The starting design was a 66-residue minibinder against the intracellular proteinase inhibitor BsuPI domain-containing protein of Terriglobus albidus, shown here as what may be a single domain.

Target: MRTWAVASFFALLSCAEAFAQVSATFYLDKDVIQSGQRAILHFKVTNLGSSPYMLNTTGLPNQPFCSGYSFKVLRQPSSASNQNGALANTCVINGQFHHVSIAPGATYVQDIDLSLYLDLQVRGEYVIEVSHRPIPWSGGAHDPANAKADLSLRVE

Starting design: MKVYYLIVRFKDGREYDLFVGDDIKKIASNPVPSKNGITLFVPKEFYEKLLKSGEIEVLEEEELEV

Backbone model:
Amino acid sequence: MRTWAVASFFALLSCAEAFAQVSATFYLDKDVIQSGQRAILHFKVTNLGSSPYMLNTTGLPNQPFCSGYSFKVLRQPSSASNQNGALANTCVINGQFHHVSIAPGATYVQDIDLSLYLDLQVRGEYVIEVSHRPIPWSGGAHDPANAKADLSLRVE
Amino acid sequence: MKVYYLIVRFKDGREYDLFVGDDIKKIASNPVPSKNGITLFVPKEFYEKLLKSGEIEVLEEEELEV
Repeated sequence: MRTWAVASFFALLSCAEAFAQVSATFYLDKDVIQSGQRAILHFKVTNLGSSPYMLNTTGLPNQPFCSGYSFKVLRQPSSASNQNGALANTCVINGQFHHVSIAPGATYVQDIDLSLYLDLQVRGEYVIEVSHRPIPWSGGAHDPANAKADLSLRVE
Repeated sequence: MKVYYLIVRFKDGREYDLFVGDDIKKIASNPVPSKNGITLFVPKEFYEKLLKSGEIEVLEEEELEV
């Protein structure tokens, strides 16, 4: 006798407390690139709420930290990434803030060229931690879209 | 030129190195101390807005010559 009965439980219907106003995810344009090609990262934000969502874009592309982005190489094929942490971890504010307004139900995709910040020329396998966290200042932008991912990239 | 170097705490408890000055692009192009590994370079007007709004608490303050 060999019957496995899968009982489908209608779980309690109330998911009332799981609430997110945005869906925010990271993905690479390509997970395999040739040496010297750009490594394009996409940050996709969908507004699941009923009011406009303000995504901070201040400082892009030169200063992604001004918009709350951080990048960290967790694994690489060789040592000596010469990426200076000062540029990746600094924000020079010229008194102007920038944002995009994402209407309810709409999706916005921020393209980020990781090759501007990371040394990805050496052939091999990389694992890159990408994150977006709210910046805790008020410049008219609201930015609760937390996201973090470990992304695999192969450079050929 | 004179630069104010501060350690500030925002309402959510995160602490930042903050440099305030008139020519923040010139200041930012030089090596600067970084206690928290995360540094903001801001014009004086923006810093004053942060103070007035109560967004920051100043933990340390130092005047530097650059």

The binder's third strand lay along a target strand, with Thr39 and Phe41 making backbone hydrogen bonds to the target's Asn89, Cys91 and Ile93. Around this pairing, binder Ile24 and Phe41 touched target Val92, while binder Val42, Pro43 and Phe46 gathered around target Ile93. Binder Phe10, Arg14, Tyr16, Ile38 and Leu40 covered a neighbouring patch formed by the target's Phe65 and its loop around Pro136 and Trp137.

All structures and binding outcomes here were computed, and none was measured in an experiment. Each variant was made from, and compared with, the best design up to that point, called the reference.

## Variant 1: p.Glu55Thr

The loop substitution p.Glu55Thr was expected to help binding. Glutamate had only grazed target Pro136, whereas threonine rested against target Trp137 and Gly139. Binder Phe10 and Tyr16 also reached target Ile135, and binder Lys11 reached target Gly139. A short, uncharged side chain probably settled more easily against this largely nonpolar loop. The variant became the reference.

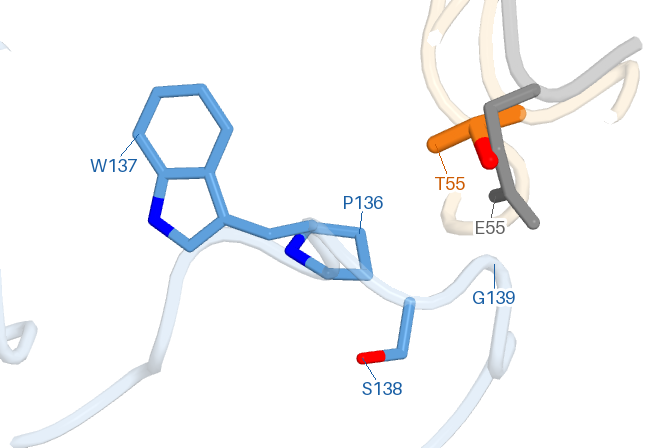
Close-up of p.Glu55Thr beside target Pro136, Trp137, Ser138 and Gly139, with the old side chain gray, the new one orange and target residues blue. These views use one predicted model apiece and draw its polar contacts as dashes; the text goes by what most predictions agree on, which may be fewer bonds.

## Variant 2: p.Asp12Trp/p.Leu50Ala

Together, p.Asp12Trp/p.Leu50Ala were expected to hurt badly. In the reference, the binder's loop residue Asp12 touched target Pro136 and Ala141, and Leu50 in its second helix touched target Trp137. The variant could not be placed on the target with confidence. Tryptophan may have crowded the loop, or alanine may have given up useful hydrophobic surface, but the effects could not be separated. Neither was kept.

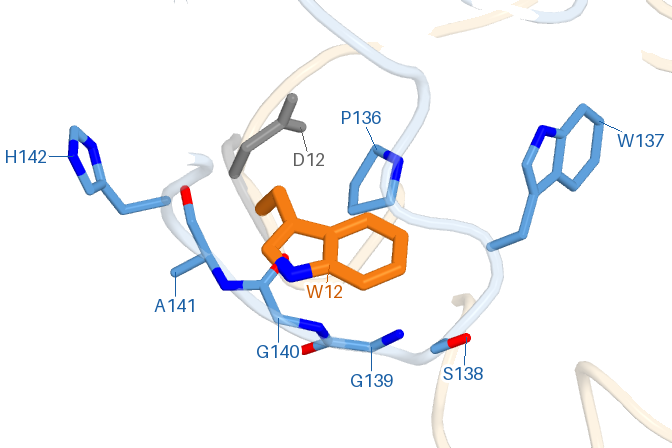
The p.Asp12Trp site beside target Pro136 to His142, with the variant overlaid on the reference pose.

## Variant 3: p.Leu50Gly

Also in the second helix, p.Leu50Gly was expected to hurt. Glycine kept no consistent target contact in place of leucine's with Trp137. Binder Phe10 lost target Ile135 and binder Lys11 lost target Gly139, although binder Gly37 gained a backbone hydrogen bond to target Asn89. Glycine both removes a side chain and tends to destabilize helices, and either could have mattered. Leucine stayed.

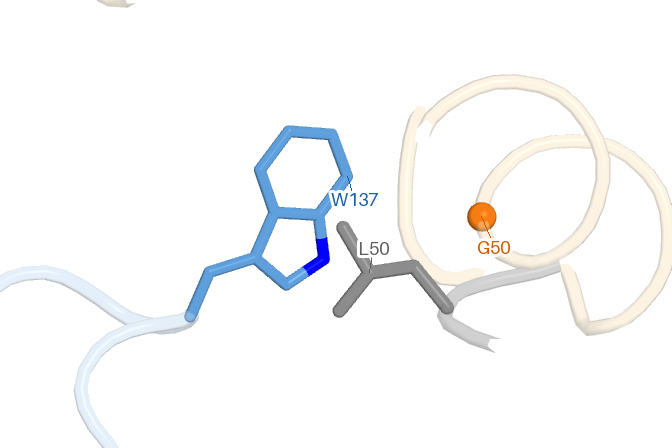
The p.Leu50Gly substitution next to target Trp137.

## Variant 4: p.Arg14Asp

A charge reversal in the second strand, p.Arg14Asp, was expected to hurt. Binder Arg14 had sat close to the like charge of target Arg133, but it also lay against that residue and hydrogen-bonded to the target backbone at Arg133 and Pro134. Aspartate traded all this for a salt bridge to target Arg133. Binder Lys11 and Tyr16 lost contacts with the same loop, while binder Ile24 gained target Ile93. Arginine's reach and hydrogen bonding seemed worth more than complementary charge, and it was retained.

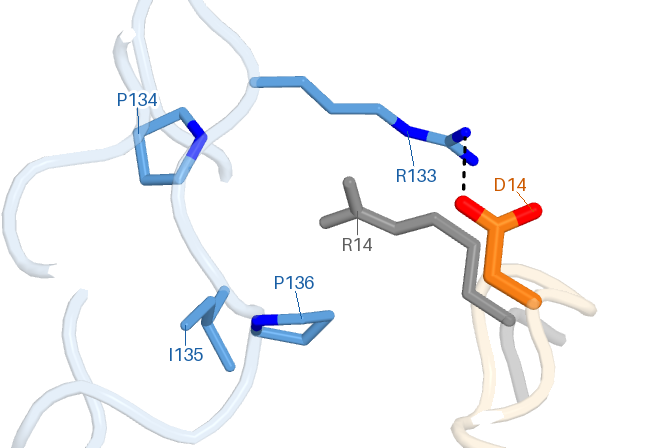
The p.Arg14Asp substitution beside target Arg133, Pro134, Ile135 and Pro136.

## Variant 5: p.Thr39Ile

With p.Thr39Ile, in the third strand, binding was expected to stay about the same. Both residues made the same backbone hydrogen bonds to target Asn89 and Cys91. Those bonds need no particular side chain, which may be why the larger, more hydrophobic one added nothing. The reference stood.

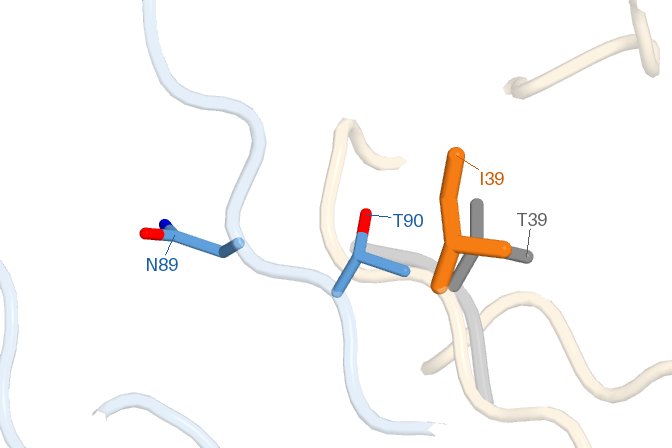
The p.Thr39Ile substitution opposite target Asn89 and Thr90.

## Variant 6: p.Phe10Ile

In the first strand, p.Phe10Ile was expected to hurt severely. Phenylalanine had spanned target Ile135, Pro136 and Trp137, and with isoleucine no reliable binding pose emerged. Hydrophobicity alone was apparently insufficient. A flat aromatic ring suits proline and tryptophan surfaces, and a shorter, branched side chain probably could not cover them. The substitution was dropped.

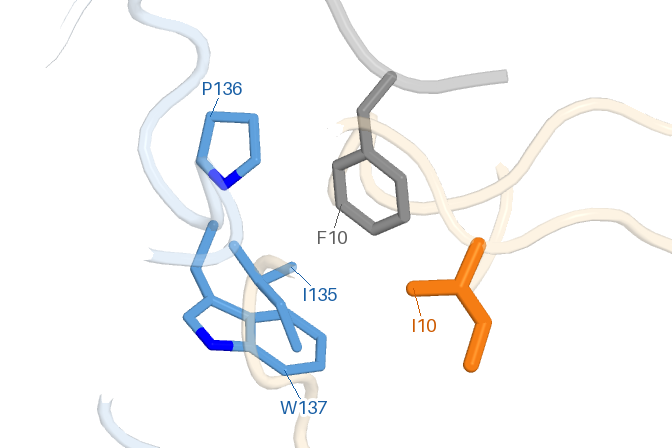
The p.Phe10Ile variant overlaid on the reference pose, with target Ile135, Pro136 and Trp137.

## Variant 7: p.Phe10Ala/p.Asp12Glu

The pair p.Phe10Ala/p.Asp12Glu was expected to hurt. It removed the binder ring that lay on target Ile135, Pro136 and Trp137, and lengthened the acidic side chain beside target Pro136 and Ala141. The resulting pose was too uncertain to read contacts from. Losing the ring was a plausible cause given variant 6, though glutamate's share remained unknown. Both were discarded.

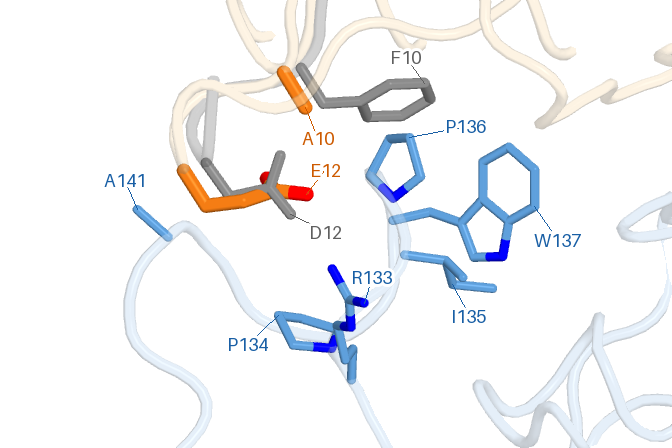
The p.Phe10Ala/p.Asp12Glu sites beside target Arg133 to Trp137 and Ala141.

## Variant 8: p.Ile24Val

Trimming the first helix with p.Ile24Val was expected to help greatly. Valine touched target Val92 just as isoleucine had. Elsewhere, binder Asp12 gained a backbone hydrogen bond to target Arg133, and binder Pro43 took up contact with target Ile93 as binder Phe46 lost it. The smaller side chain may have let the binder seat differently, but these shifts did not clearly account for so large a gain. This became the new reference.

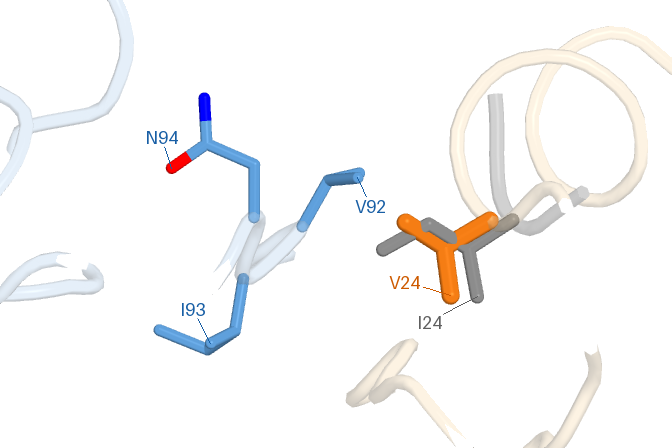
The p.Ile24Val substitution near target Val92, Ile93 and Asn94.

## Variant 9: p.Leu40Ile/p.Thr55Glu

A large penalty was expected from p.Leu40Ile/p.Thr55Glu. In the third strand, leucine had touched target Ile135 and Trp137, but isoleucine kept only Trp137. The restored glutamate met target Ser138 instead of Trp137. Binder Lys11, Asp12 and Leu50 lost interactions with the target loop as well. Glutamate had already fared worse than threonine, so the harm could not be pinned on isoleucine. Neither was carried forward.

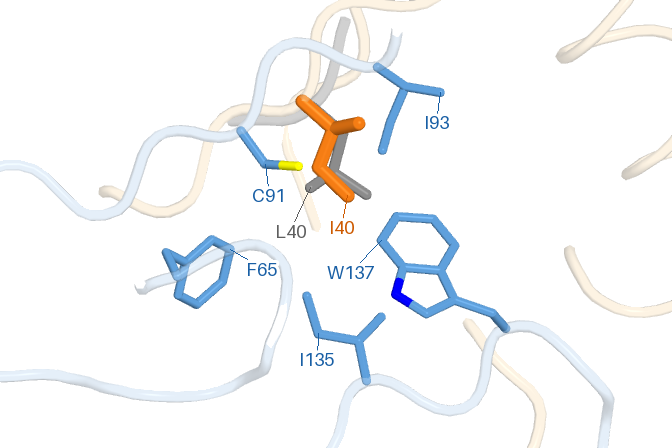
The p.Leu40Ile site among target Phe65, Cys91, Ile93, Ile135 and Trp137.

## Variant 10: p.Thr39Val

The similarly sized replacement p.Thr39Val was expected to hurt. The backbone bonds to target Asn89 and Cys91 persisted, and binder Phe46 regained target Ile93, so the contacts offered no explanation. Loss of threonine's hydroxyl was not a sufficient answer either, since isoleucine had been neutral on an earlier reference. Threonine stayed.

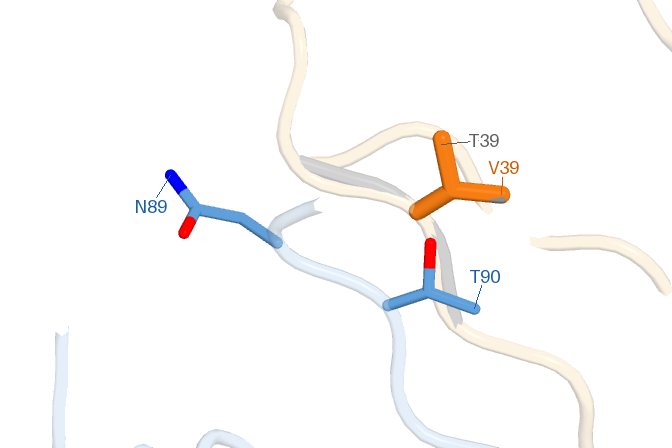
The p.Thr39Val substitution opposite target Asn89 and Thr90.

## Variant 11: p.Arg14Asp

Repeated on the Val24 reference, p.Arg14Asp was expected to hurt, this time heavily. The salt bridge to target Arg133 again replaced arginine's packing and its hydrogen bond to that residue's backbone. Binder Lys11 lost target Gly139, binder Asp12 lost its bond to target Arg133, and binder Thr55 lost target Trp137. This suggested that arginine helped hold the binder against the whole loop. The reference was unchanged.

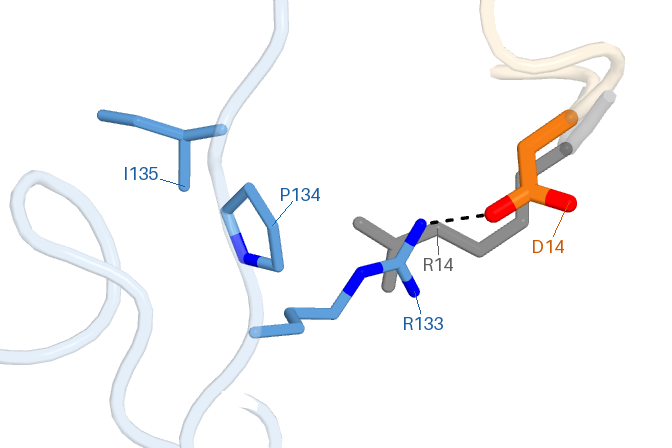
The p.Arg14Asp substitution beside target Arg133, Pro134 and Ile135.

## Variant 12: p.Lys11Ala/p.Ile38Lys

The combination p.Lys11Ala/p.Ile38Lys was expected to help substantially. In the binder loop, alanine kept lysine's contact with target Gly139 but not with Ala141. In the third strand, the new lysine lay against target Phe65 as isoleucine had, presumably through its hydrocarbon stem. Binder Tyr16 gained target Phe65, and binder Leu50 lost target Trp137. A small residue may have suited the target's glycine-rich stretch, but neither substitution was tested alone. Both entered the reference.

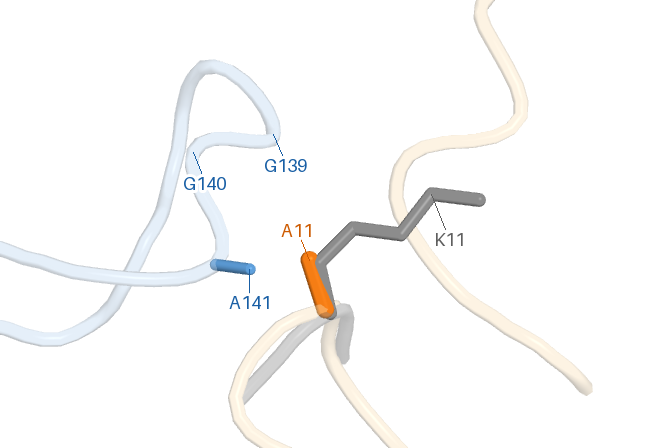
The p.Lys11Ala site beside target Gly139, Gly140 and Ala141.

## Variant 13: p.Phe41His/p.Thr55Glu

Pairing p.Phe41His/p.Thr55Glu was expected to hurt a great deal. Histidine preserved the backbone bonds to target Cys91 and Ile93 and the contact with Val92, but lost target Thr90. Glutamate left target Trp137 for Ser138 and a hydrogen bond to the Gly139 backbone. Binder Arg14, Tyr16 and Leu40 gained loop contacts, while binder Phe10 lost target Ile135. Either substitution could have been costly, since each put a more polar group beside hydrophobic surface. Both were set aside.

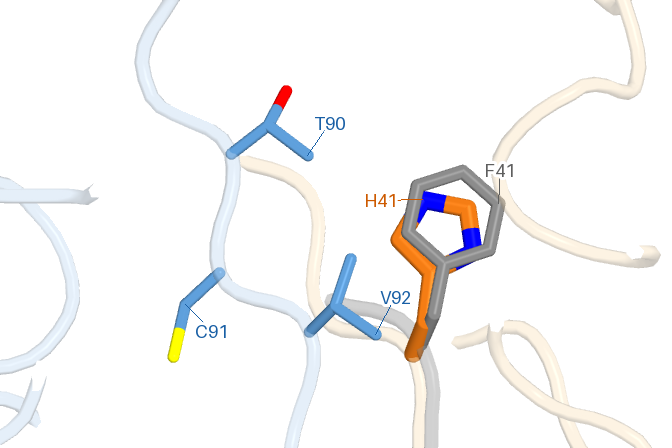
The p.Phe41His site over target Thr90, Cys91 and Val92.

## Variant 14: p.Phe41Gln

On its own, p.Phe41Gln was expected to hurt sharply. Like histidine, glutamine held the strand pairing and target Val92 but lost target Thr90. Binder Pro43 also shifted from target Ile93 to Asn94. Backbone bonds were apparently not enough here without a broad, nonpolar ring over the target strand. Phenylalanine remained.

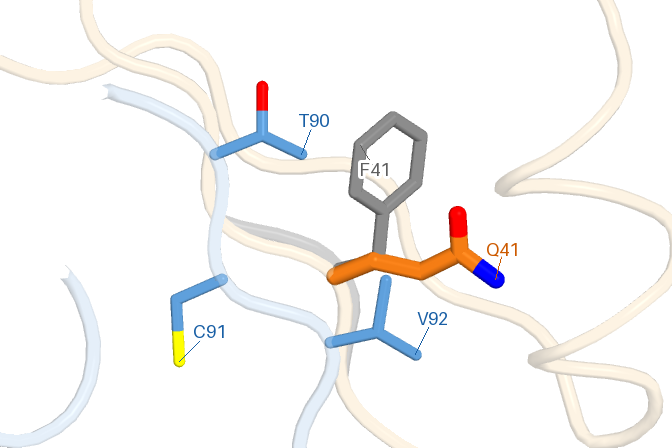
The p.Phe41Gln substitution over target Thr90, Cys91 and Val92.

## Variant 15: p.Arg14Gln

The neutral replacement p.Arg14Gln was expected to hurt. Glutamine removed the like-charge pairing, but merely brushed target Arg133 and lacked the hydrogen bond to its backbone. Binder Phe10 and Tyr16 lost target Ile135, and binder Ala11 lost target Gly139. New contacts from binder Tyr16 to target Pro136 and Trp137, and from binder Leu40 to target Ile93, did not compensate. As with aspartate, arginine's length and backbone bond seemed to be what was missing, so arginine was kept.

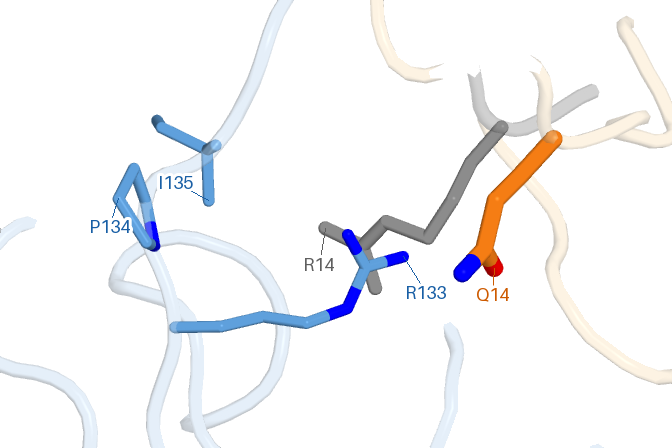
The p.Arg14Gln substitution beside target Arg133, Pro134 and Ile135.

## Variant 16: p.Thr55His

Little difference was expected from p.Thr55His. Where threonine had rested on target Trp137, histidine hydrogen-bonded to the backbone of Trp137 and Ser138 and touched Ser138 and Gly139. Binder Leu50 regained target Trp137. The position evidently had room for another largely uncharged polar residue, whose new bonds perhaps only replaced ones to water. The reference kept threonine.

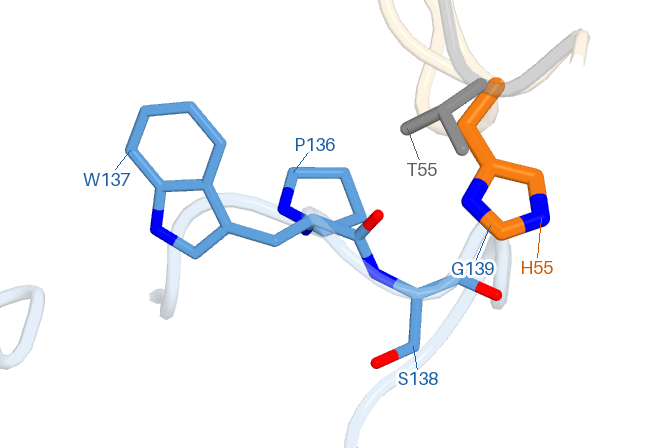
The p.Thr55His substitution beside target Pro136, Trp137, Ser138 and Gly139.

## Variant 17: p.Leu40Tyr

Enlarging a third-strand residue with p.Leu40Tyr was expected to hurt markedly. Tyrosine kept leucine's contacts with target Phe65 and Trp137 and added Cys91 and Pro136, while binder Leu50 regained target Trp137. The wider contact did not explain the loss, though the ring may have crowded the site or buried its hydroxyl without a partner. Leucine was retained.

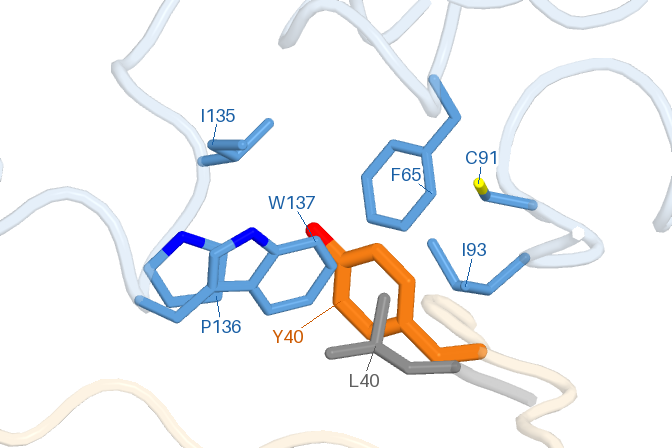
The p.Leu40Tyr substitution among target Phe65, Cys91, Ile93, Ile135, Pro136 and Trp137.

The best design overall was variant 12, carrying p.Lys11Ala/p.Ile24Val/p.Ile38Lys/p.Glu55Thr. Its interface was modelled with confidence, and it was expected to bind far better than the starting design.

Final design: MKVYYLIVRFADGREYDLFVGDDVKKIASNPVPSKNGKTLFVPKEFYEKLLKSGTIEVLEEEELEV

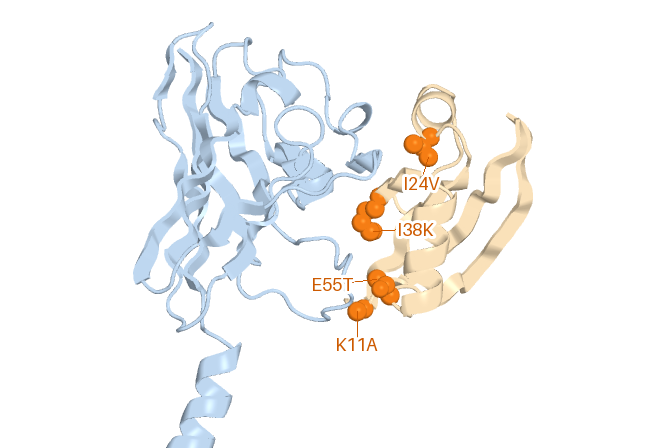
The whole final complex, with the target pale blue, the binder pale orange and the side chains that differ from the start as orange spheres.

The predictions favored a binder that paired its backbone with the target strand through positions 39 and 41 while covering the target loop around Trp137. They favored phenylalanine at binder position 10 over target Ile135, Pro136 and Trp137, phenylalanine at 41 over target Thr90 and Val92, and leucine at 40 between target Phe65 and Trp137. Arginine was preferred at 14, where it bonded to the backbone of target Arg133 despite the like charge. Around these binder positions, the preferences were valine at 24, threonine or histidine at 55, and threonine at 39, where isoleucine was also tolerated. Alanine at 11 and lysine at 38 were supported only as a pair.

In the binder, the predictions argued against losing the ring at 10, polar residues at 41, tyrosine at 40, shorter side chains at 14, valine at 39, glycine at 50 and glutamate at 55. They favored a close fit to the target's strand and loop over an extra salt bridge or a bulkier side chain with more contacts.